# A minibinder against a coral SEA domain-containing protein

A loop tryptophan sits at the heart of this site on a SEA domain-containing protein from Pocilloporidae, surrounded by other aromatic rings, acidic side chains and an arginine. All structures and binding outcomes here come from a prediction model, not from laboratory experiments.

The target: MSLQQLLYSIWIVLQMQREIFGATDCPEFTRLGCFRDSMNPRPLPTILMTDRDPSMKEYSGVSIDWAEWNDFMTDLACRCAKKTKESRFKVFGLQFYGECWSGVNAENTYRQDGPSQECLTIDFLKCGPQDKYCVGEQNTNFVYMLNGIVYNLTLELTNTAYDDSLSTSHAAEFIALSADFEVGILQVYEGYTFFAGVTTLRYSPAPDGMTIVHFVLEFNTLDAHLSILTKALTFGTLGKFVSLSVATKLSQIACYEAPAPSICPIPCPSLCAPSCHTSCCQQYQYP

The 86-residue starting binder: MSEEEEKEKEKIIEELKYLAYGTPLMKKIELKNPSGAILSALYIKKMKEAETMEEVNELVDKFLKEFKEFMKKAKKELEEEEEEEQ

Backbone model:
Amino acid sequence: MSLQQLLYSIWIVLQMQREIFGATDCPEFTRLGCFRDSMNPRPLPTILMTDRDPSMKEYSGVSIDWAEWNDFMTDLACRCAKKTKESRFKVFGLQFYGECWSGVNAENTYRQDGPSQECLTIDFLKCGPQDKYCVGEQNTNFVYMLNGIVYNLTLELTNTAYDDSLSTSHAAEFIALSADFEVGILQVYEGYTFFAGVTTLRYSPAPDGMTIVHFVLEFNTLDAHLSILTKALTFGTLGKFVSLSVATKLSQIACYEAPAPSICPIPCPSLCAPSCHTSCCQQYQYP
Amino acid sequence: MSEEEEKEKEKIIEELKYLAYGTPLMKKIELKNPSGAILSALYIKKMKEAETMEEVNELVDKFLKEFKEFMKKAKKELEEEEEEEQ
């Protein structure tokens, strides 16, 4: 067994340990706020779970514990966060005291029907800015984003000469190279349940005439998983590419580097810059 | 409160939980209108915090008045839905 095969086997076992550990803990998340749901169309269109209606296939088997609402509400948020993470979505909403909604595009759509005041916290009091957990009433989502890491990265592809056809994102050469690069990244993260995706942004020339790829890696967790990629690059296991360097700019989901969430002003508050972390922006935007 | 009074309070609370959450009618109503369930939870919390049986009895009286008004509205809503389904 080669050293590369042994290190890959160790990585597989480490991935299995993380999955077991993650299954016992609640995913971390950040509140985004209280928003209306007109249902025409729904801002968060995918129901993941309900504690309300036993006739639905998404019924959880858990009934709302009205008399112990304060504990129930925290449990509901955690169970919804787990479902959201398992579905590889980023954003979830708690609606109608016991429903869990989400969707593949929810991070871009959750605010589309405007803000609401119809969210409740402990003791059924109106949700305020200091409350960690809130739930929407009828036709209202209280929305959260899973805490995750977004890496904005560059990498030199040392066997790929730069050509001007790579400057145009709909050119055949751009599409083909991007597909090959993304396959390489997907192979590195094969079997990793917290990997959310790779997006090729653009190419630029390196000083030696080779190609620099600019790309984004996304993870549905706060754990830093870039070491998986840097290890693969050390062993030359990025699909058909060879790279000896990774230039990185660590970026979490931030107001000015991703589609702005409704809770972050544009421009990002100076106290939250340059990262524009959603927890920082929430403190700024709502009293 | 005496030990006997605490046991009486707990029994009252358990009976109110059944009235509010345990009957087939209230489970059906809750699917569309949870306000009765919320009302009941708030009163049960107040009853748990009550320090005298006079307080508990006053809370029960107030709860039953408000719960009866809720039930009148919920029954009317159910009758209207049944007519529309015909």

The tryptophan is the target's Trp66, and the binder meets it with helix 2, helix 3 and a nearby loop. Each mutant is built from and compared with the parent, the leading design at that point.

## Around Trp66 and its acidic neighbours

The binder's loop residue Tyr21 leans on Trp66, while its Pro34, in helix 3, nestles against the target's Trp66, Phe96 and Tyr97. Hypothetically, would Y21F with P34D make binding worse or better?

Far worse, by prediction, and the model cannot place the mutant reliably. Aspartate brings a charge into an aromatic patch, a plausible cost, but the loss of the tyrosine hydroxyl could also matter.

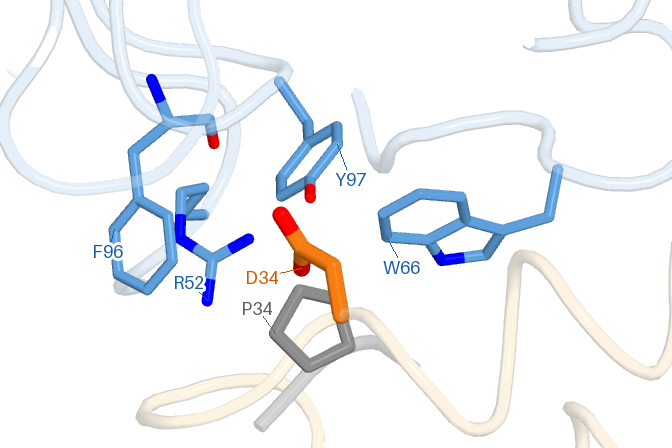
P34D laid onto the parent's pose near the target's Arg52, Trp66, Phe96 and Tyr97, with the old side chain gray, the new one orange and target residues blue. In every panel, a dashed line is a polar contact in that particular model; the discussion ignores those that don't recur across predictions.

In binder helix 3, Lys48 forms a salt bridge with the target's Glu68, and Glu49 has no lasting contact. Does K48R with E49K raise predicted binding?

It does, greatly, and this mutant becomes the parent. Arg48 keeps the bridge, and Lys49 stays free of the target. Elsewhere, the binder's Lys17 gains salt bridges to the target's Asp65 and Glu68, and Tyr21 gains a hydrogen bond to Asp65. Added positive charge probably suits this acidic loop, though neither mutation can be credited alone.

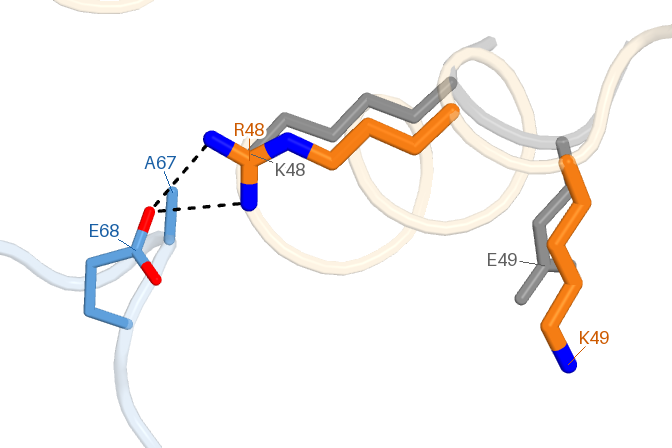
K48R and E49K, with the target's Ala67 and Glu68.

The binder's Tyr21 now rests against the target's Asp65 and Trp66, hydrogen-bonding to Asp65 and the backbone of Ala67. Its Lys32 only grazes the target's Arg52 and Phe96. Is the Y21R, K32Q mutant predicted to be the better binder?

No, it is predicted to be far worse, with no dependable docking. Arginine may be a poor substitute for a rigid ring with a well-placed hydroxyl, although K32Q could share the blame.

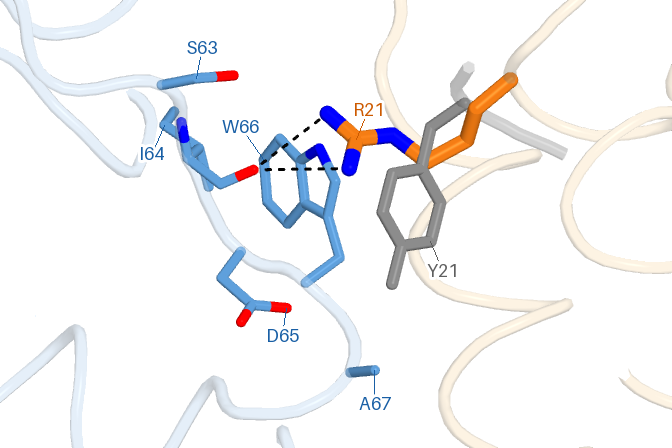
Y21R beside the target's Ile64, Asp65, Trp66 and Ala67.

## Contacts with Asp123 and Asp53

Lys45, in binder helix 3, lies against the target's Asp123 and forms a salt bridge with it. If you don't mind the question, does K45W reduce the binder's hold?

Yes, the predicted hold is much reduced, and the binding position becomes uncertain. Tryptophan cannot supply the countercharge for Asp123, and its bulk may also be hard to accommodate.

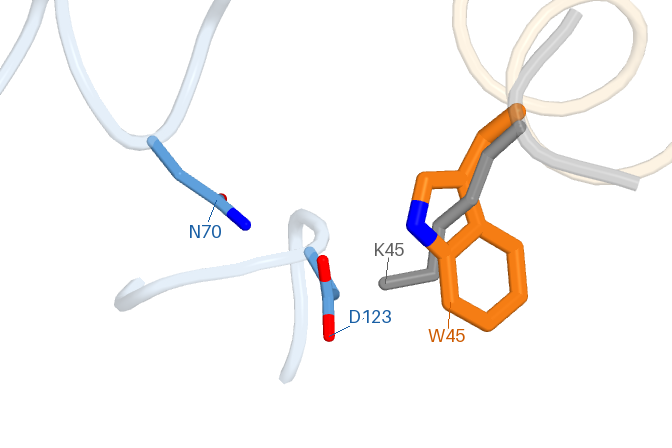
K45W with the target's Asn70 and Asp123.

Lys17, in binder helix 1, bridges to the target's Asp65 and Glu68. Leu31, in helix 2, touches the target's Asp53 and hydrogen-bonds through its backbone to Arg52. Would K17N with L31Y hurt how the binder sticks?

Yes, it is predicted to hurt badly, and no trustworthy complex emerges. Asparagine gives up the charge while tyrosine adds bulk near Asp53, and either could be responsible.

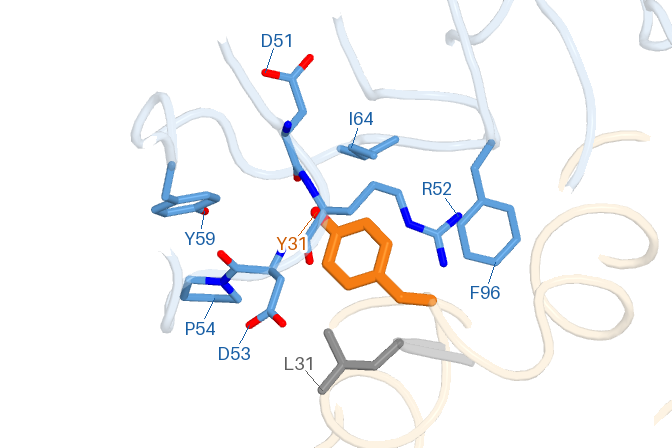
L31Y laid onto the parent's pose, near target residues including Arg52, Asp53, Ile64 and Phe96.

## The start of helix 3, helix 1 and the supporting helices

The binder's Ser35 follows Pro34 but has no regular contact with the target. Would S35K make binding worse or better?

Neither, the model suggests, and the parent stays. Lys35 does not engage the target either, so extra positive charge seems to offer little at this spot.

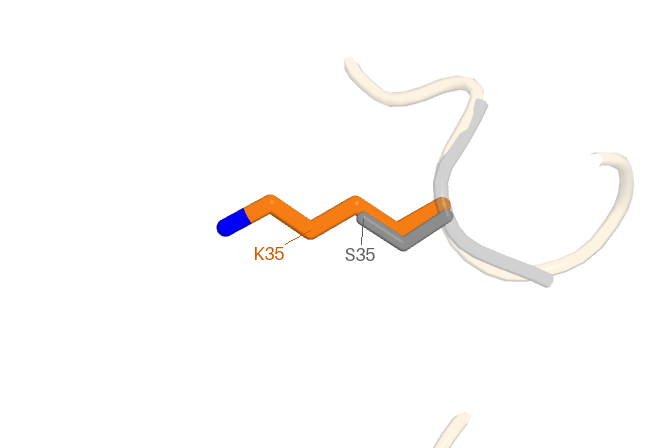
S35K, with no target residue near enough to draw.

Leu16, in binder helix 1, likewise makes no sustained target contact. Does L16I raise predicted binding?

It does, and the mutation is carried forward. Ile16 also stays off the target, so contacts do not explain the gain. The branched side chain might subtly adjust the helix carrying Lys17.

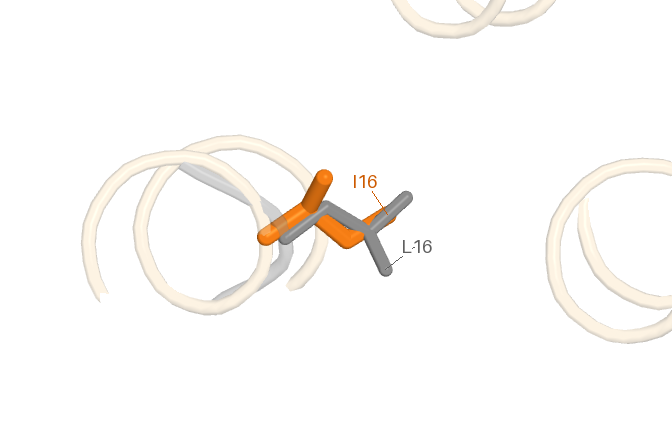
L16I, with no target residue in drawing range.

Next door, the binder's Lys17 still pairs with the target's Asp65 and Glu68. Is the K17I mutant predicted to bind better?

No, far worse. Ile17 makes no lasting contact, and the binder's Tyr21 also loses its hold on Asp65 and the Ala67 backbone. This lone mutation suggests that the lysine both complements the acidic loop and helps keep the tyrosine seated there.

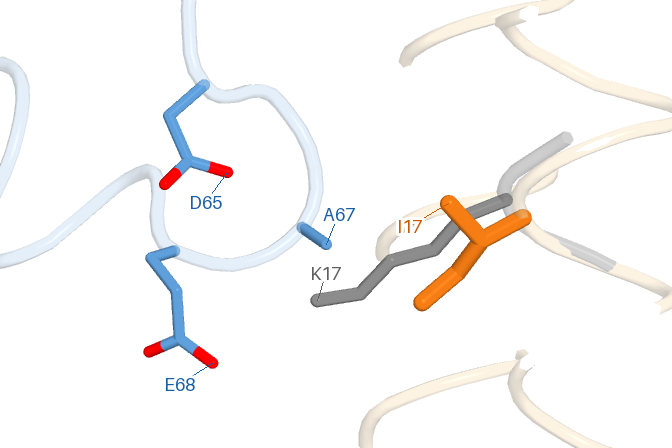
K17I with the target's Asp65, Ala67 and Glu68.

Neither Met26 in binder helix 2 nor Lys62 in helix 4 touches the target consistently. May I ask whether M26A with K62E weakens the hold?

No, the predicted hold becomes firmer, and both mutations join the parent. Neither new residue engages the target, and Lys17 even loses its bridge to Glu68 while keeping the one to Asp65. The contacts leave this gain unexplained, and it could stem from either mutation or both.

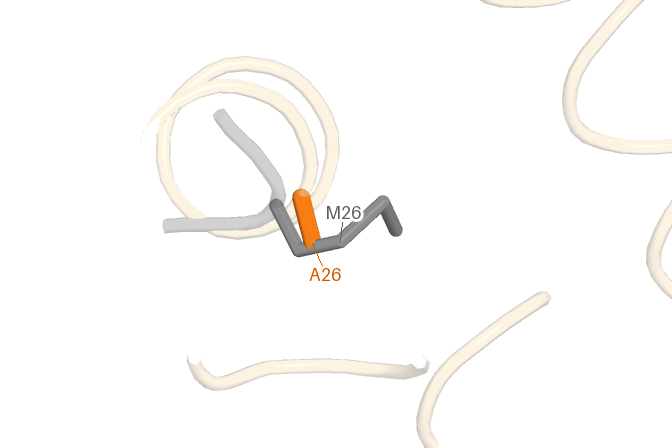
M26A, with no target residue close enough to show.

## The Asp65 and Arg52 flanks

The binder's Lys17 bridges to the target's Asp65, while its Leu31 meets Asp53 and bonds through its backbone to Arg52. Would K17H with L31F hurt binding?

Yes, it is predicted to hurt greatly. Phe31 keeps the leucine's contacts, but His17 loses the bridge, and Tyr21 again lets go of Asp65 and Ala67. The resemblance to K17I points toward the short, mostly neutral histidine, without clearing L31F.

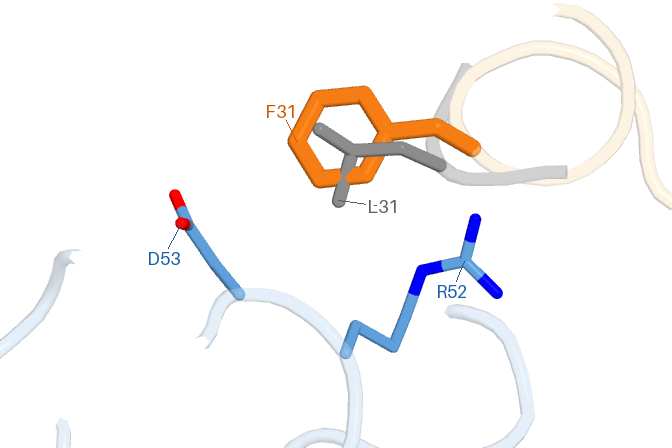
L31F beside the target's Arg52 and Asp53.

In the parent, Tyr21 touches the target's Asp65 and Trp66 and hydrogen-bonds to Asp65 and Ala67, while Leu31 engages Arg52 and Asp53. Hypothetically, would Y21M with L31E make binding worse or better?

Much worse, the model predicts. Met21 touches Trp66 and Ala67 but makes none of tyrosine's hydrogen bonds. Glu31 keeps the backbone bond to Arg52 but leaves Asp53, perhaps through charge repulsion. The binder's Lys17 also loses Asp65, and its Ile44 loses contact with Ala67. Both flanks suffer, so the cost cannot be assigned to one mutation.

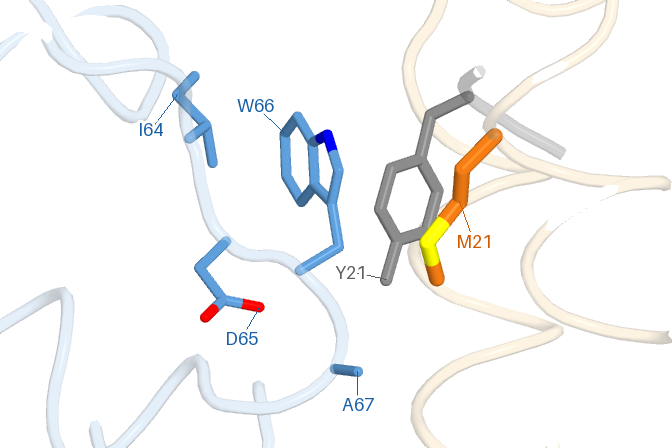
Y21M with the target's Ile64, Asp65, Trp66 and Ala67.

## The aromatic patch and its polar rim

In binder helix 3, Pro34 fits against the target's Trp66, Phe96 and Tyr97, and Ala37 also sits against Trp66. Does P34Y with A37W raise predicted binding?

It doesn't; it lowers it sharply, leaving the placement unresolved. Aromatic rings often pair well, but these small residues already reach the target, so larger ones probably hold the helix away. Their separate effects are unknown.

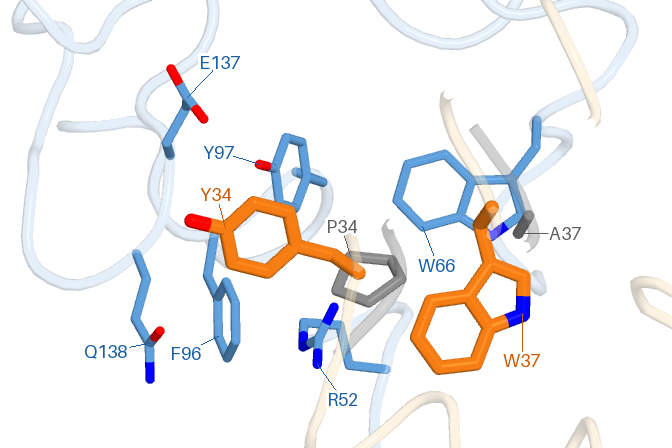
P34Y and A37W near target residues including Arg52, Trp66, Phe96 and Tyr97.

Glu30, in binder helix 2, rests against the target's Trp66 and hydrogen-bonds to it, while its backbone bonds to Arg52. Is the E30K mutant predicted to be the better binder?

No, it is predicted to be far worse, and the model finds no convincing fit. A carboxylate can accept a hydrogen bond from tryptophan's ring NH. Lysine cannot, and its charge may be unwelcome near Arg52.

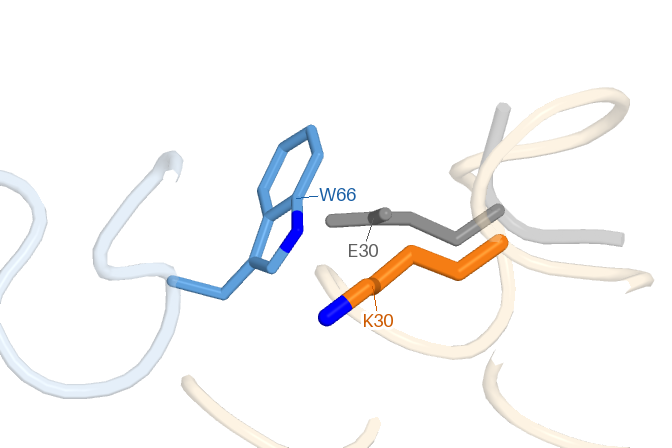
E30K beside the target's Trp66.

## Across the Asp65–Trp66 loop

The binder's Lys17 forms its salt bridge with the target's Asp65. If I may ask, does K17D reduce the binder's hold?

Yes, the predicted hold is greatly reduced. Asp17 does not engage the target, and Tyr21 loses Asp65 and Ala67 once more. Like charges may repel, but isoleucine causes the same losses, so the missing lysine is the simpler explanation.

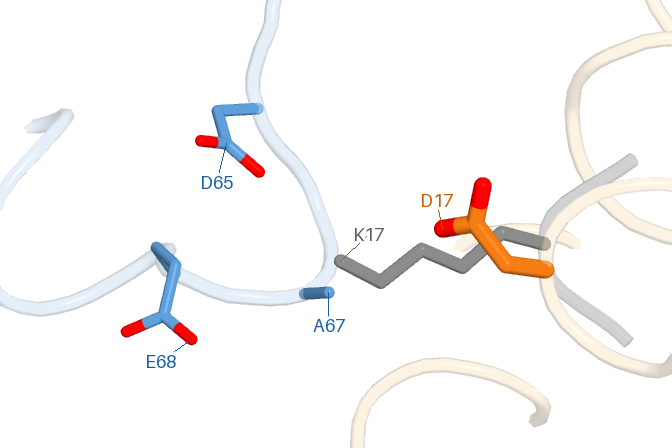
K17D with the target's Asp65, Ala67 and Glu68.

The binder's Glu30 and Ala37 both touch the target's Trp66, with Glu30 also hydrogen-bonding to it and, by its backbone, to Arg52. Would E30Q with A37I hurt how the binder sticks?

Yes, it is predicted to hurt severely, with no reliable arrangement of the pair. Neutral glutamine is a weaker hydrogen-bond acceptor than glutamate, and isoleucine may crowd Trp66. Either could account for the result.

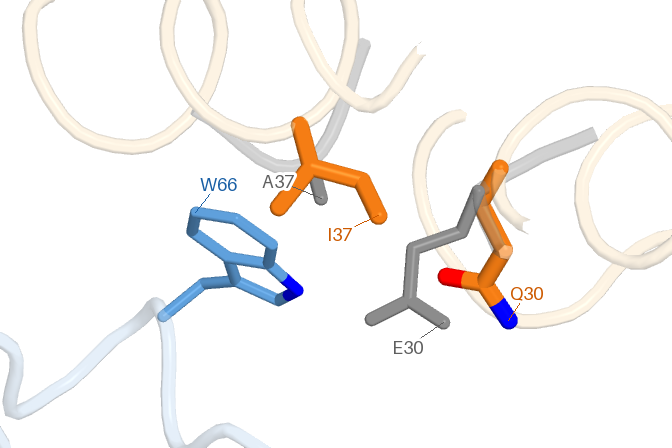
E30Q and A37I with the target's Trp66.

Alongside Glu30 and its bonds to Trp66 and Arg52, the binder's Pro34 meets the target's Trp66, Phe96 and Tyr97. Would E30R with P34M make binding worse or better?

Far worse, by prediction, and the docking is again uncertain. Arginine removes the acceptor, as lysine does, while flexible methionine may fit less snugly than proline. Their contributions cannot be separated.

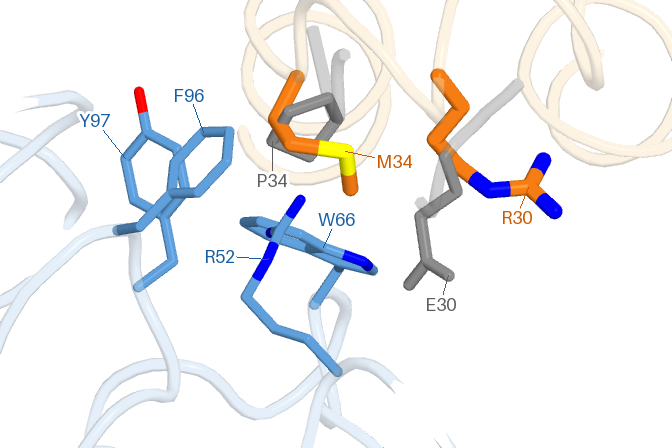
E30R and P34M with the target's Arg52, Trp66, Phe96 and Tyr97.

## What this target wants from a binder

The best design carries L16I, M26A, K48R, E49K and K62E. It is predicted to bind far better than the start, with a confidently modelled interface.

Its sequence: MSEEEEKEKEKIIEEIKYLAYGTPLAKKIELKNPSGAILSALYIKKMRKAETMEEVNELVDEFLKEFKEFMKKAKKELEEEEEEEQ

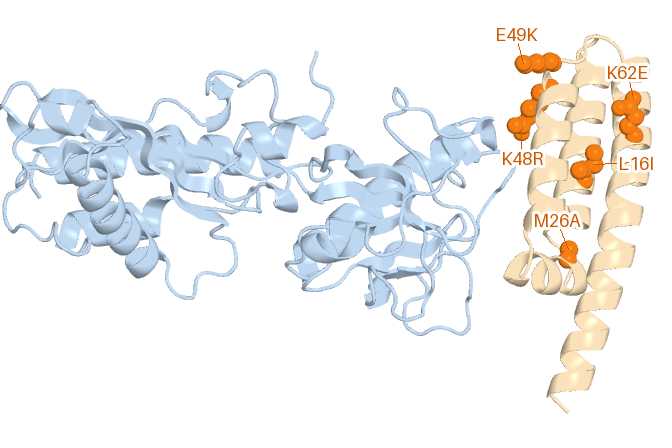
The final complex, with the target pale blue, the binder pale orange and side chains that differ from the start as orange spheres.

The predictions favor a close, nonpolar fit around the target's Trp66, Phe96, Tyr97 and Phe124. The binder supplies it with compact Pro34 and Ala37, though these change only in double mutants. Ile38, Ala41 and Leu42 extend the surface and Ile44 meets the target's Ala67, but all four are untested.

Around that core, the model favors matched polar partners: binder Lys17 for the target's Asp65, Lys45 for Asp123, and Glu30 for Trp66, each supported by a single mutation. Arg48 pairs with the target's Glu68, Tyr21 offers a ring and hydroxyl to the Asp65–Ala67 stretch, and Leu31 covers Asp53, though the evidence for these comes from paired mutations.

The predictions argue against removing the positive charge at binder positions 17 and 45 or the carboxylate at 30, and more tentatively against replacing Tyr21 or Leu31, or adding bulk or charge at 34 and bulk at 37. Positions away from the target remain worth exploring, since some predicted gains arise there without any new contact.